Single-residue changes in a nanobody against an Fe-S metabolism associated domain-containing protein

The target is the Fe-S metabolism associated domain-containing protein, and the binder is a nanobody; residues in each are numbered sequentially along the chain shown.

Target sequence: MTYSKELSELIDEFQDIEDKMERLEMVFDLAEEVNLLPIEQWNDNTRVQGCQSEAHVRVEIVDSNVNFYSGADSKLVQGLMGILTMAIHGVDADMVLELTPEFATEMGILNSLSPSRSNGFRNMFDKVMKEIKLQV

Starting binder sequence: QVQLVESGGGLVQPGGSLRLSCAASGFTLRDYGNYWVRQAPGKGPEWLSHMYARSDKTKYTDSVKGRFTISRDNAKNTLYLQMNSLKPDDTAVYYCVALELSEDSRLYWGQGTQVTVSS

In silico complex, binder last:
């Protein structure tokens, strides 16, 4: 599994954090990395199913690269969307399709969340991968 | 009862300095994520700086890095923003924000203080 330089550096930064709540605090900061999907574009097609928060994603493939847009009604979910943005946005679609959610486990994030939030992240990831597959 | 009260805003010339204060009551600032956020007219909020709970770790957005300094006086339960080399583009209402560290991620906002940078 080959991660982008940006994702690799982020994983290393999270792994240096021993405190579970400090890791979550860093996740909140990553909400600013999101390419926003405006609320007026939220609909049944963009909605992530099985997520505790209202969460919406959209994927476009342009010149073989993934453009990832997202939005949610909670800062925690927006932070998780920011992390996924750093993992896939601007990355070649074929490379993105080889990615698994294990990078979030390597960061210690999934262990820092309740099962409901962890499952929500996995559902979001799966929806994004499905949408990329449909467009390649 | 959780309260955040900002002060120290005002009118300042370009190149000048201001120090904003945020006095917290009803909770201990050190146990929360602490932020400064600004909002200019007709724009969305800009999250400028973060001081981490129970640590001295800080982060800044690129637009203020090197010019603004966040700090916290735990004995006074007060957060500060030192703003140097102010520009007209820094004109905004500045808010102190506290983040409750739970999955509910509740945010507590101050009333805001106006900063105007103009000749």
């Amino acid at each position: 599994m080959t991660y982008s330089k940006e994702l690799s550096e982020l994983i290393d930064e999270f792994q240096d954090i021993e405190d579970k709540m400090e890791r979550l605090e860093m996740v909140f900061d990553l909400a600013e990395e999101v390419n926003l999907l405006p609320i007026e574009q939220w609909n049944d097609n963009t909605r992530v199913q099985g997520c505790q928060s209202e969460a919406h994603v959209r994927v476009e493939i342009v010149d073989s690269n993934v453009n990832f847009y997202s939005g949610a009604d909670s800062k925690l979910v927006q932070g998780l969307m920011g992390i996924l943005t750093m993992a896939i946005h601007g990355v070649d679609a074929d490379m993105v399709l080889e990615l698994t959610p294990e990078f979030a486990t390597e960061m210690g994030i999934l262990n820092s969340l309740s099962p409901s939030r962890s499952n929500g992240f996995r559902n979001m990831f799966d929806k994004v991968m499905k949408e990329i597959k449909l467009q390649v | 009862q959780v309260q955040l009260v900002e002060s120290g805003g005002g009118l300042v010339q370009p190149g000048g300095s201001l120090r904003l204060s945020c006095a917290a009551s009803g909770f201990t600032l050190r146990d929360y994520g602490n932020y400064w956020v600004r909002q200019a007219p007709g724009k969305g909020p800009e999250w400028l700086s973060h001081m981490y709970a129970r640590s001295d770790k800080t982060k800044y957005t690129d637009s203020v890095k090197g010019r603004f300094t966040i700090s916290r006086d735990n004995a006074k339960n007060t957060l500060y923003l030192q703003m140097n080399s102010l520009k007209p583009d820094d004109t905004a209402v500045y808010y102190c924000v506290a983040l409750e560290l739970s999955e509910d991620s509740r945010l507590y906002w101050g009333q805001g203080t106006q900063v105007t940078v103009s000749s």

Every structure and every outcome described here is a model's computed view of the interface, not a laboratory measurement.

1. It is through His50Phe that the binder is modified, and its affinity for the target is predicted to fall. Position 50 lies in CDR2. In the starting design, the first reference, His50 hydrogen-bonds to Glu25 and Asp29 of a target helix and packs against both. Phe50 has no reliably predicted placement, so its contacts cannot be read. A likely reason for the loss is that phenylalanine's side chain is nonpolar and cannot hydrogen-bond to these two acids. The reference keeps His50.

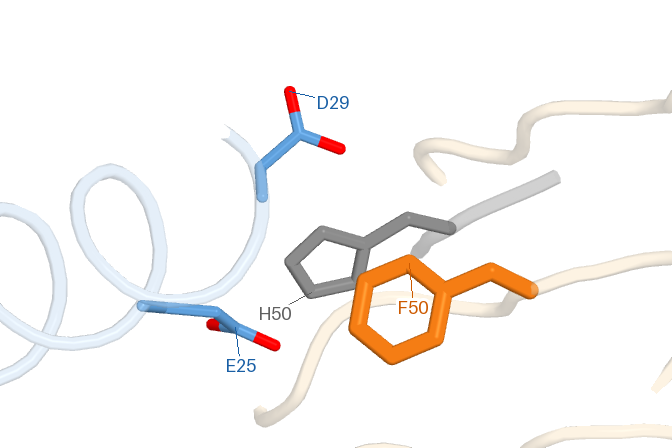
His50Phe in the binder, with the old side chain in gray, the new one in orange, and target residues Glu25 and Asp29 in blue. Here and below, any dashes link polar atoms that lie close in one sampled model; the text follows the consensus of the predictions, so the two can differ.

2. On this prediction, Leu101Ile would make binding stronger. Residue 101 is in CDR3, where Leu101 packs against Glu25 and Phe28 of the target. Ile101 keeps both contacts and adds Met21, on the same side of the interface. Leucine and isoleucine are equally greasy and have the same number of atoms, so the gain probably reflects a better fit of the differently branched side chain among these target residues. The variant becomes the new reference, and Ile101 is carried forward.

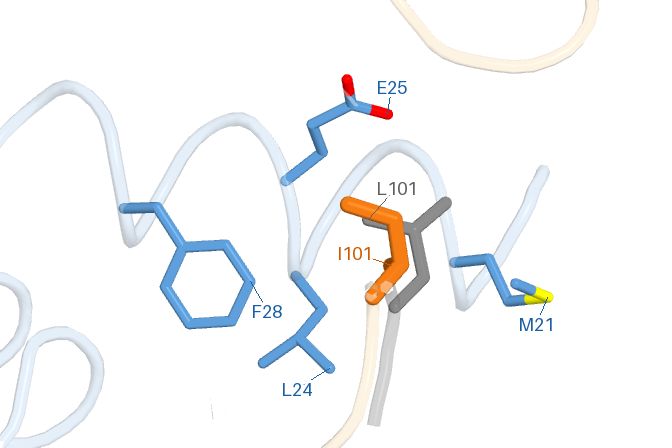
Leu101Ile in the binder, shown with target residues Met21, Leu24, Glu25 and Phe28.

3. With Leu107Glu installed, the binder will prove, by prediction, a superior binder to the reference. Position 107 is near the end of CDR3. Leu107 makes no steady contact with the target, whereas Glu107 comes within light reach of Lys75, a helix residue. The new contact is slight, but the charges are opposite, and a mild attraction between the binder's acid and the target's lysine may account for the gain. Glu107 joins Ile101 in the reference.

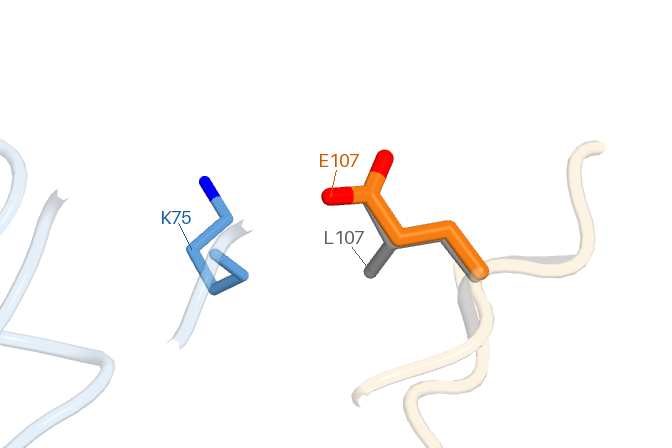
Leu107Glu in the binder, shown with target residue Lys75.

4. Leu99Phe on the target: probable impairment, and a large one as computed. In the reference, Leu99 of CDR3 packs against both Phe28 and Lys75 of the target. Phe99 retains Lys75 but loses Phe28. Elsewhere, the binder's Trp47 and Ser105 lose their packing on Lys75, while its Asp104 gains a salt bridge with target Arg117. The larger, rigid aromatic ring probably fits poorly in the space that leucine occupies, and the new salt bridge does not make up for it. Leu99 stays.

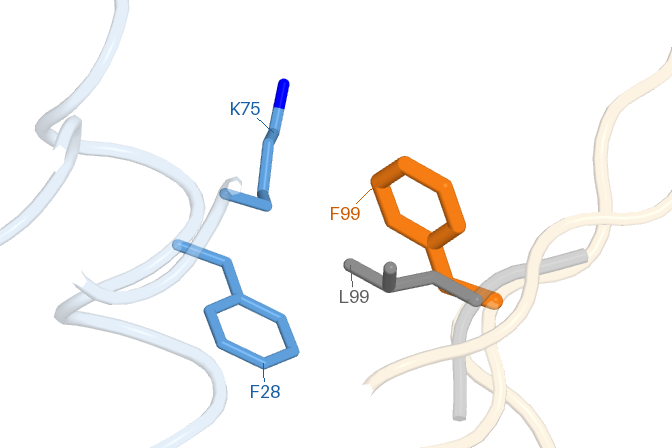
Leu99Phe in the binder, shown with target residues Phe28 and Lys75.

5. Evaluated: Glu103Asp. This binder is predicted to bind more weakly than the reference. Glu103, in CDR3, packs against target residues Leu76, Leu113 and Arg117. Its side chain hydrogen-bonds to Ser114 and to that residue's backbone, while its own backbone hydrogen-bonds to Arg117. Asp103 keeps the backbone bond and one hydrogen bond to Ser114, but loses the bond to the Ser114 backbone and the packing on both leucines. The charge is unchanged, so the shorter side chain is the likely cause. The reference retains Glu103.

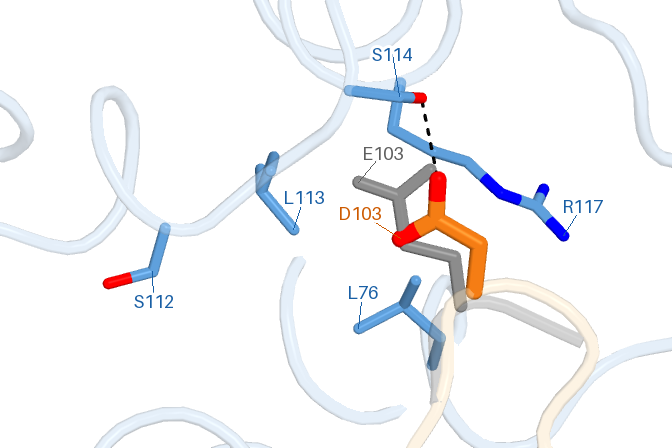
Glu103Asp in the binder, shown with target residues Leu76, Ser112, Leu113, Ser114 and Arg117.

6. It is through Tyr52Phe that the binder is modified, and its predicted affinity for the target holds roughly steady. Tyr52, in CDR2, packs against Glu22, Glu25 and Met26 of the target and hydrogen-bonds to Asp29. Phe52 preserves all the packing but, lacking the hydroxyl group, gives up the hydrogen bond. Elsewhere, the binder's Tyr35 gains a hydrogen bond to Asp29, and its Glu103 a salt bridge with Arg117. These gains may offset the loss. With no clear advantage, the mutation is not adopted.

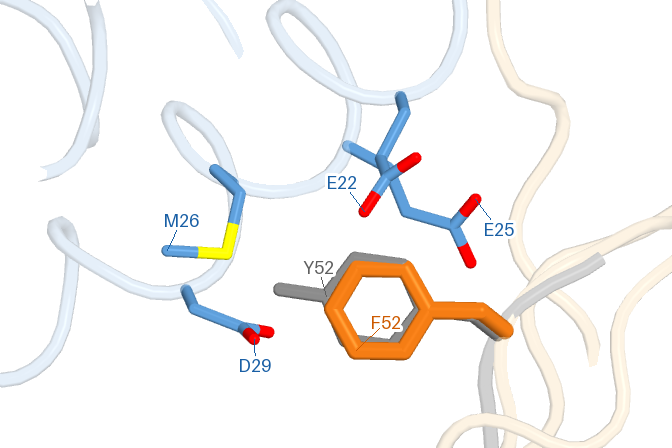
Tyr52Phe in the binder, shown with target residues Glu22, Glu25, Met26 and Asp29.

7. On this prediction, Glu103Trp would make binding much weaker. Trp103 packs against more of the target's surface, touching Leu24, Leu76, Ser112 and Leu113, and the backbone hydrogen bond to Arg117 survives. What disappears is the pair of side-chain hydrogen bonds that Glu103 makes to Ser114, along with packing on Lys75 by the binder's Leu99 and Ser105. The bulky ring brings greasy contact but no negative charge, which is probably a poor exchange beside Ser114 and Arg117. Glu103 remains in the reference.

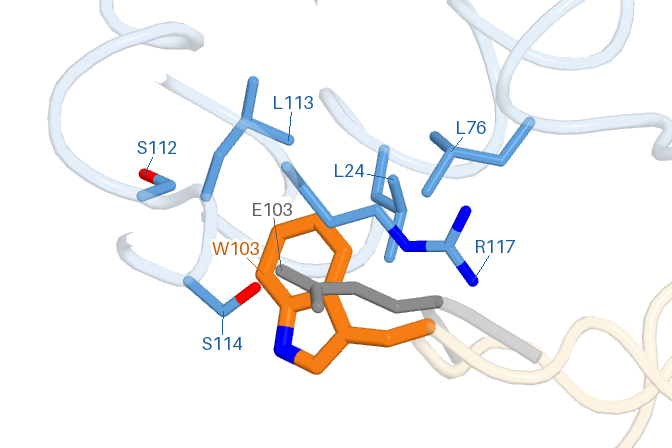
Glu103Trp in the binder, shown with target residues Leu24, Leu76, Ser112, Leu113, Ser114 and Arg117.

8. With Glu103Thr installed, the binder will prove, by prediction, a far inferior binder. Thr103 still packs against the target's Leu76, and its backbone still hydrogen-bonds to Arg117. The side-chain hydrogen bonds to Ser114 are gone, as is the packing on Leu113 and Arg117. Leu99 and Ser105 of the binder also lose contact with Lys75. Threonine is polar, but it is shorter than glutamate and uncharged, so it probably cannot replace what Glu103 does here. The mutation is set aside.

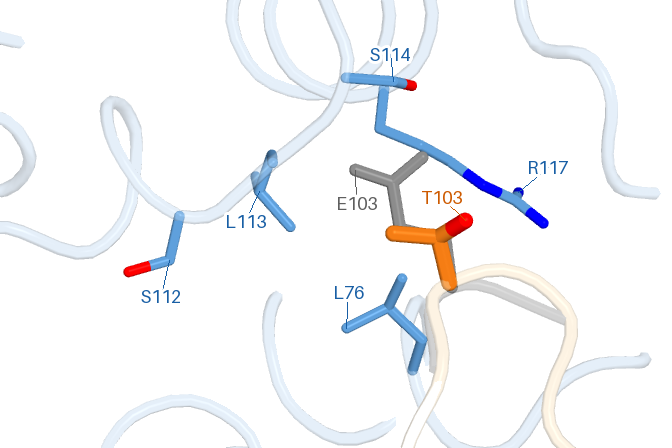
Glu103Thr in the binder, shown with target residues Leu76, Ser112, Leu113, Ser114 and Arg117.

9. Tyr52Asn on the target: probable impairment, with a large predicted loss. In the reference, the ring of Tyr52 lies against Glu22, Glu25 and Met26, and the residue hydrogen-bonds to Asp29. The position of Asn52 is too uncertain to assign contacts. Asparagine is polar but small and has no aromatic ring, so loss of the broad packing surface is the likeliest explanation. This also fits the near-neutral result for Tyr52Phe, which keeps the ring. Tyr52 stays in the reference.

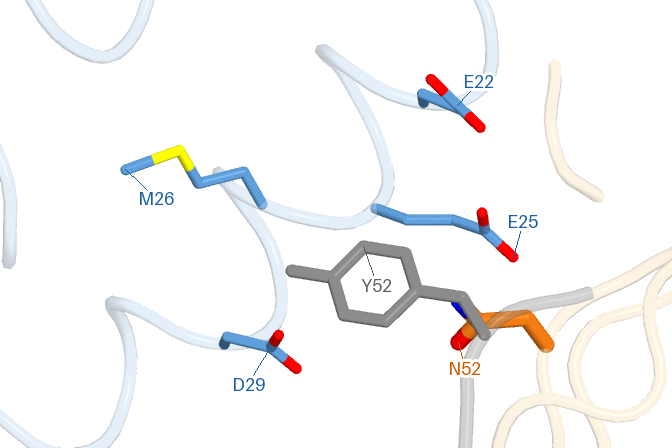
Tyr52Asn in the binder, shown with target residues Glu22, Glu25, Met26 and Asp29.

10. Evaluated: Asp104Arg. This binder is predicted to bind about as strongly as the reference. Asp104, in CDR3, only grazes Arg117 of the target. Arg104 makes no steady contact at all. Reversing the charge might be expected to matter beside an arginine, but the original contact is so light that little seems to depend on it. The reference keeps Asp104.

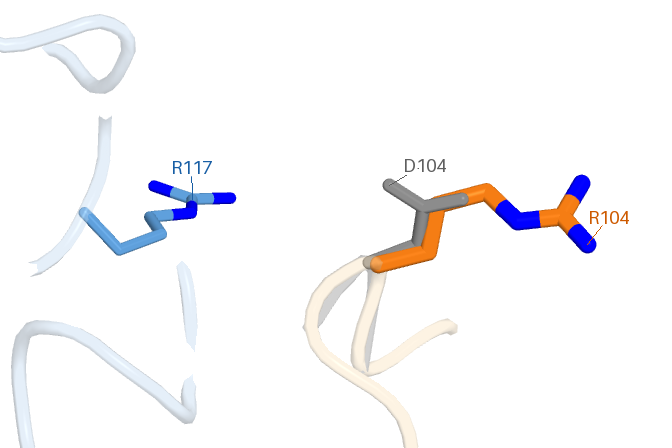
Asp104Arg in the binder, shown with target residue Arg117.

11. It is through Tyr35Lys that the binder is modified, and its affinity for the target is predicted to fall. Tyr35, in CDR1, lightly touches Glu25, Phe28 and Asp29. Lys35 loses these contacts and instead sits near the target's Lys75, where two positive charges face each other. Trp47 of the binder also loses its packing on Lys75, although Glu103 gains a salt bridge with Arg117. Repulsion between the lysines is a plausible reason for the decline. Tyr35 is retained.

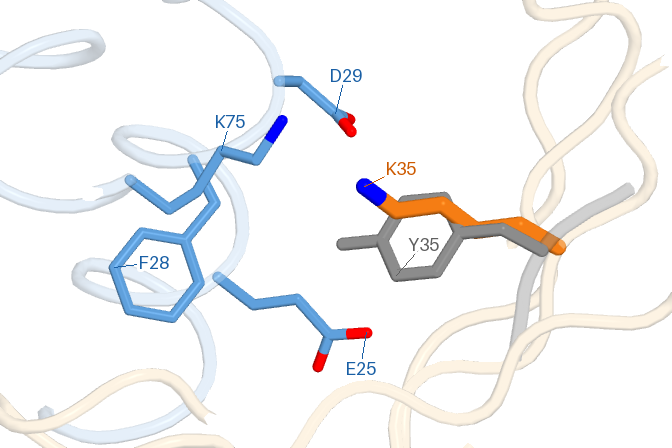
Tyr35Lys in the binder, shown with target residues Glu25, Phe28, Asp29 and Lys75.

12. On this prediction, Ile101His would make binding much weaker. Ile101 of the reference packs against Met21, Leu24, Glu25 and Phe28 of the target. His101 keeps Met21 and Glu25 and gains a hydrogen bond to Glu25, but loses Leu24 and Phe28. The polar histidine is probably less at home than isoleucine in this largely greasy patch, and one added hydrogen bond does not rescue it. Ile101 remains.

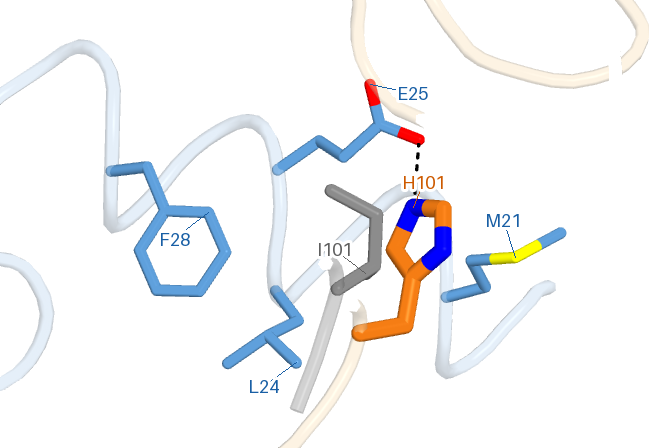
Ile101His in the binder, shown with target residues Met21, Leu24, Glu25 and Phe28.

13. With Leu99Ile installed, the binder will prove, by prediction, a superior binder. Leu99 packs against Phe28 and Lys75 of the target, and Ile99 packs against the same two residues. The listed contacts therefore do not explain the gain. A subtle improvement in fit from isoleucine's different branching is possible, but it remains a guess. The variant becomes the reference, now carrying Ile99, Ile101 and Glu107.

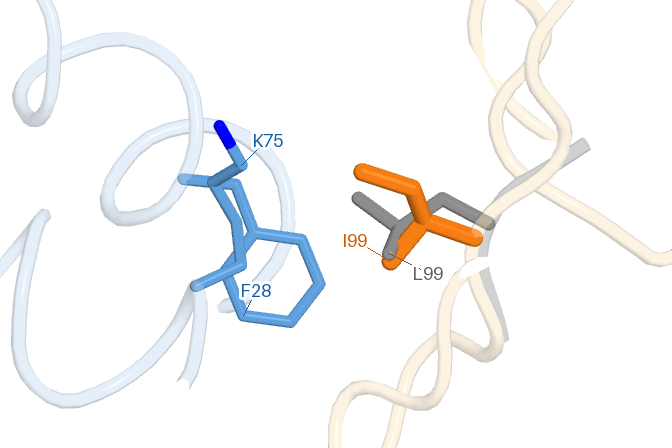
Leu99Ile in the binder, shown with target residues Phe28 and Lys75.

14. Glu103Arg on the target: probable impairment, again a large one as computed. Glu103 of the reference packs against Leu76, Leu113, Ser114 and Arg117, with side-chain hydrogen bonds to Ser114 and a backbone hydrogen bond to Arg117. Arg103 packs instead against Ser112, Leu113 and Ser114 and hydrogen-bonds to the backbone of Asn111, but all the earlier hydrogen bonds are lost. It also lies near the target's Lys20. Placing a positive charge in this basic neighborhood is the probable fault. Glu103 is kept.

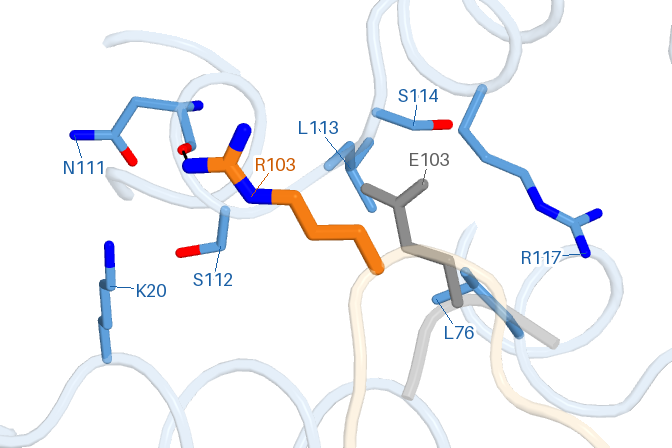
Glu103Arg in the binder, shown with target residues Lys20, Leu76, Asn111, Ser112, Leu113, Ser114 and Arg117.

15. Evaluated: Asp104Thr. This binder is predicted to bind about as strongly as the reference. The faint contact between Asp104 and the target's Arg117 disappears, and Thr104 makes no steady contact in its place. As with Asp104Arg, removing the acid costs little, which suggests that this side chain contributes little to the interface. Asp104 is left in place.

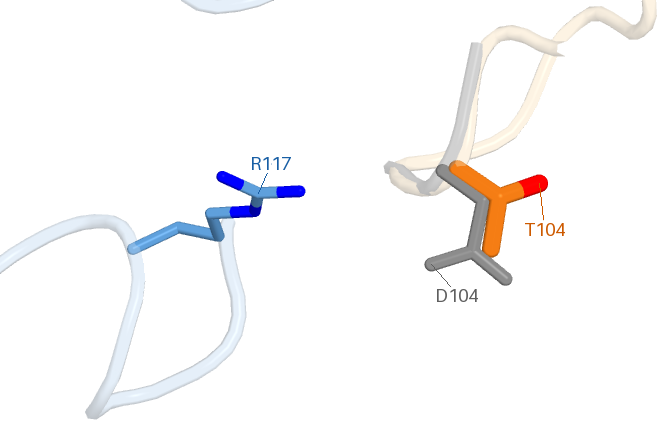
Asp104Thr in the binder, shown with target residue Arg117.

16. It is through Ser102Gly that the binder is modified, and its affinity for the target is predicted to fall. Ser102, in CDR3, lightly touches Leu24 and Phe28; Gly102 lightly touches Met21, Phe28 and Leu76. Elsewhere, the binder's Glu103 and Asp104 gain salt bridges with Arg117, while Lys59 loses one with Asp29 and Ser105 loses a hydrogen bond to the backbone of Leu76. These mixed changes do not settle the cause, though glycine's added flexibility may loosen the loop. The reference keeps Ser102.

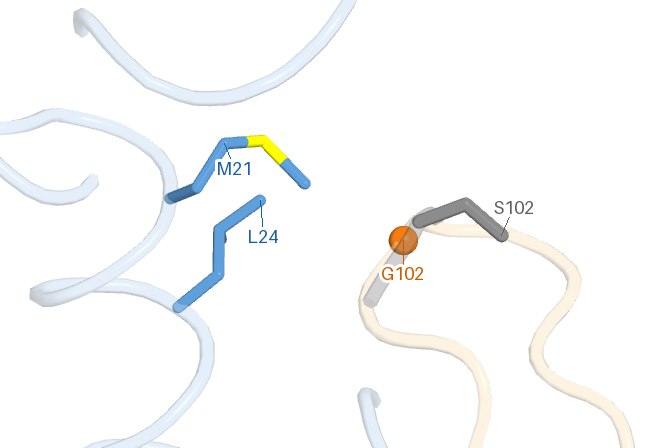
Ser102Gly in the binder, shown with target residues Met21 and Leu24.

The best design overall is the reference with Leu99Ile, Leu101Ile and Leu107Glu, predicted to bind far better than the starting design.

Final binder sequence: QVQLVESGGGLVQPGGSLRLSCAASGFTLRDYGNYWVRQAPGKGPEWLSHMYARSDKTKYTDSVKGRFTISRDNAKNTLYLQMNSLKPDDTAVYYCVAIEISEDSREYWGQGTQVTVSS

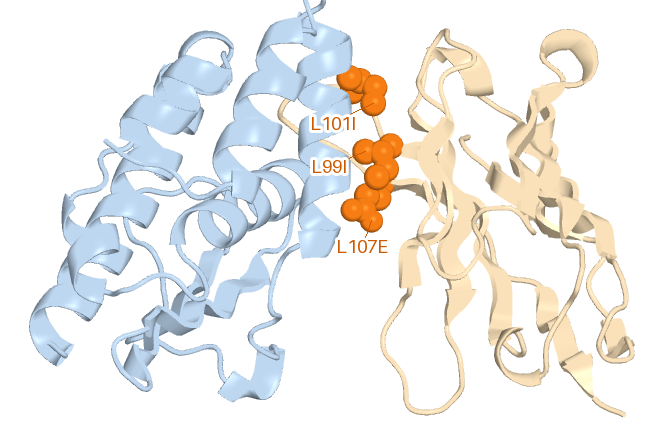
The whole final complex, with the target in pale blue, the binder in pale orange, and the side chains that differ from the start as orange spheres.

What this target wants from a binder, as far as the predictions show, is a greasy CDR3 center flanked by well-placed polar and charged groups. At positions 99 and 101 they favor isoleucine, facing Phe28 and its neighbors; phenylalanine at 99 and histidine at 101 are best avoided. Position 103 calls for glutamate, long enough and acidic enough to serve Ser114 beside Arg117: aspartate, threonine, tryptophan and arginine all fare worse.

In CDR2, position 52 needs an aromatic ring, with tyrosine and phenylalanine about equal and asparagine poor. Histidine at 50 is favored over phenylalanine beside Glu25 and Asp29. Lys57 and Lys59 form modelled salt bridges with target acids, and the backbone of Ala53 hydrogen-bonds to Glu25; none of these three was varied, so their importance is untested.

Near Lys75, the predictions favor an acid at 107 and disfavor a lysine at 35. Position 104 tolerates aspartate, arginine or threonine, while serine at 102 is preferred to glycine for reasons that remain unclear.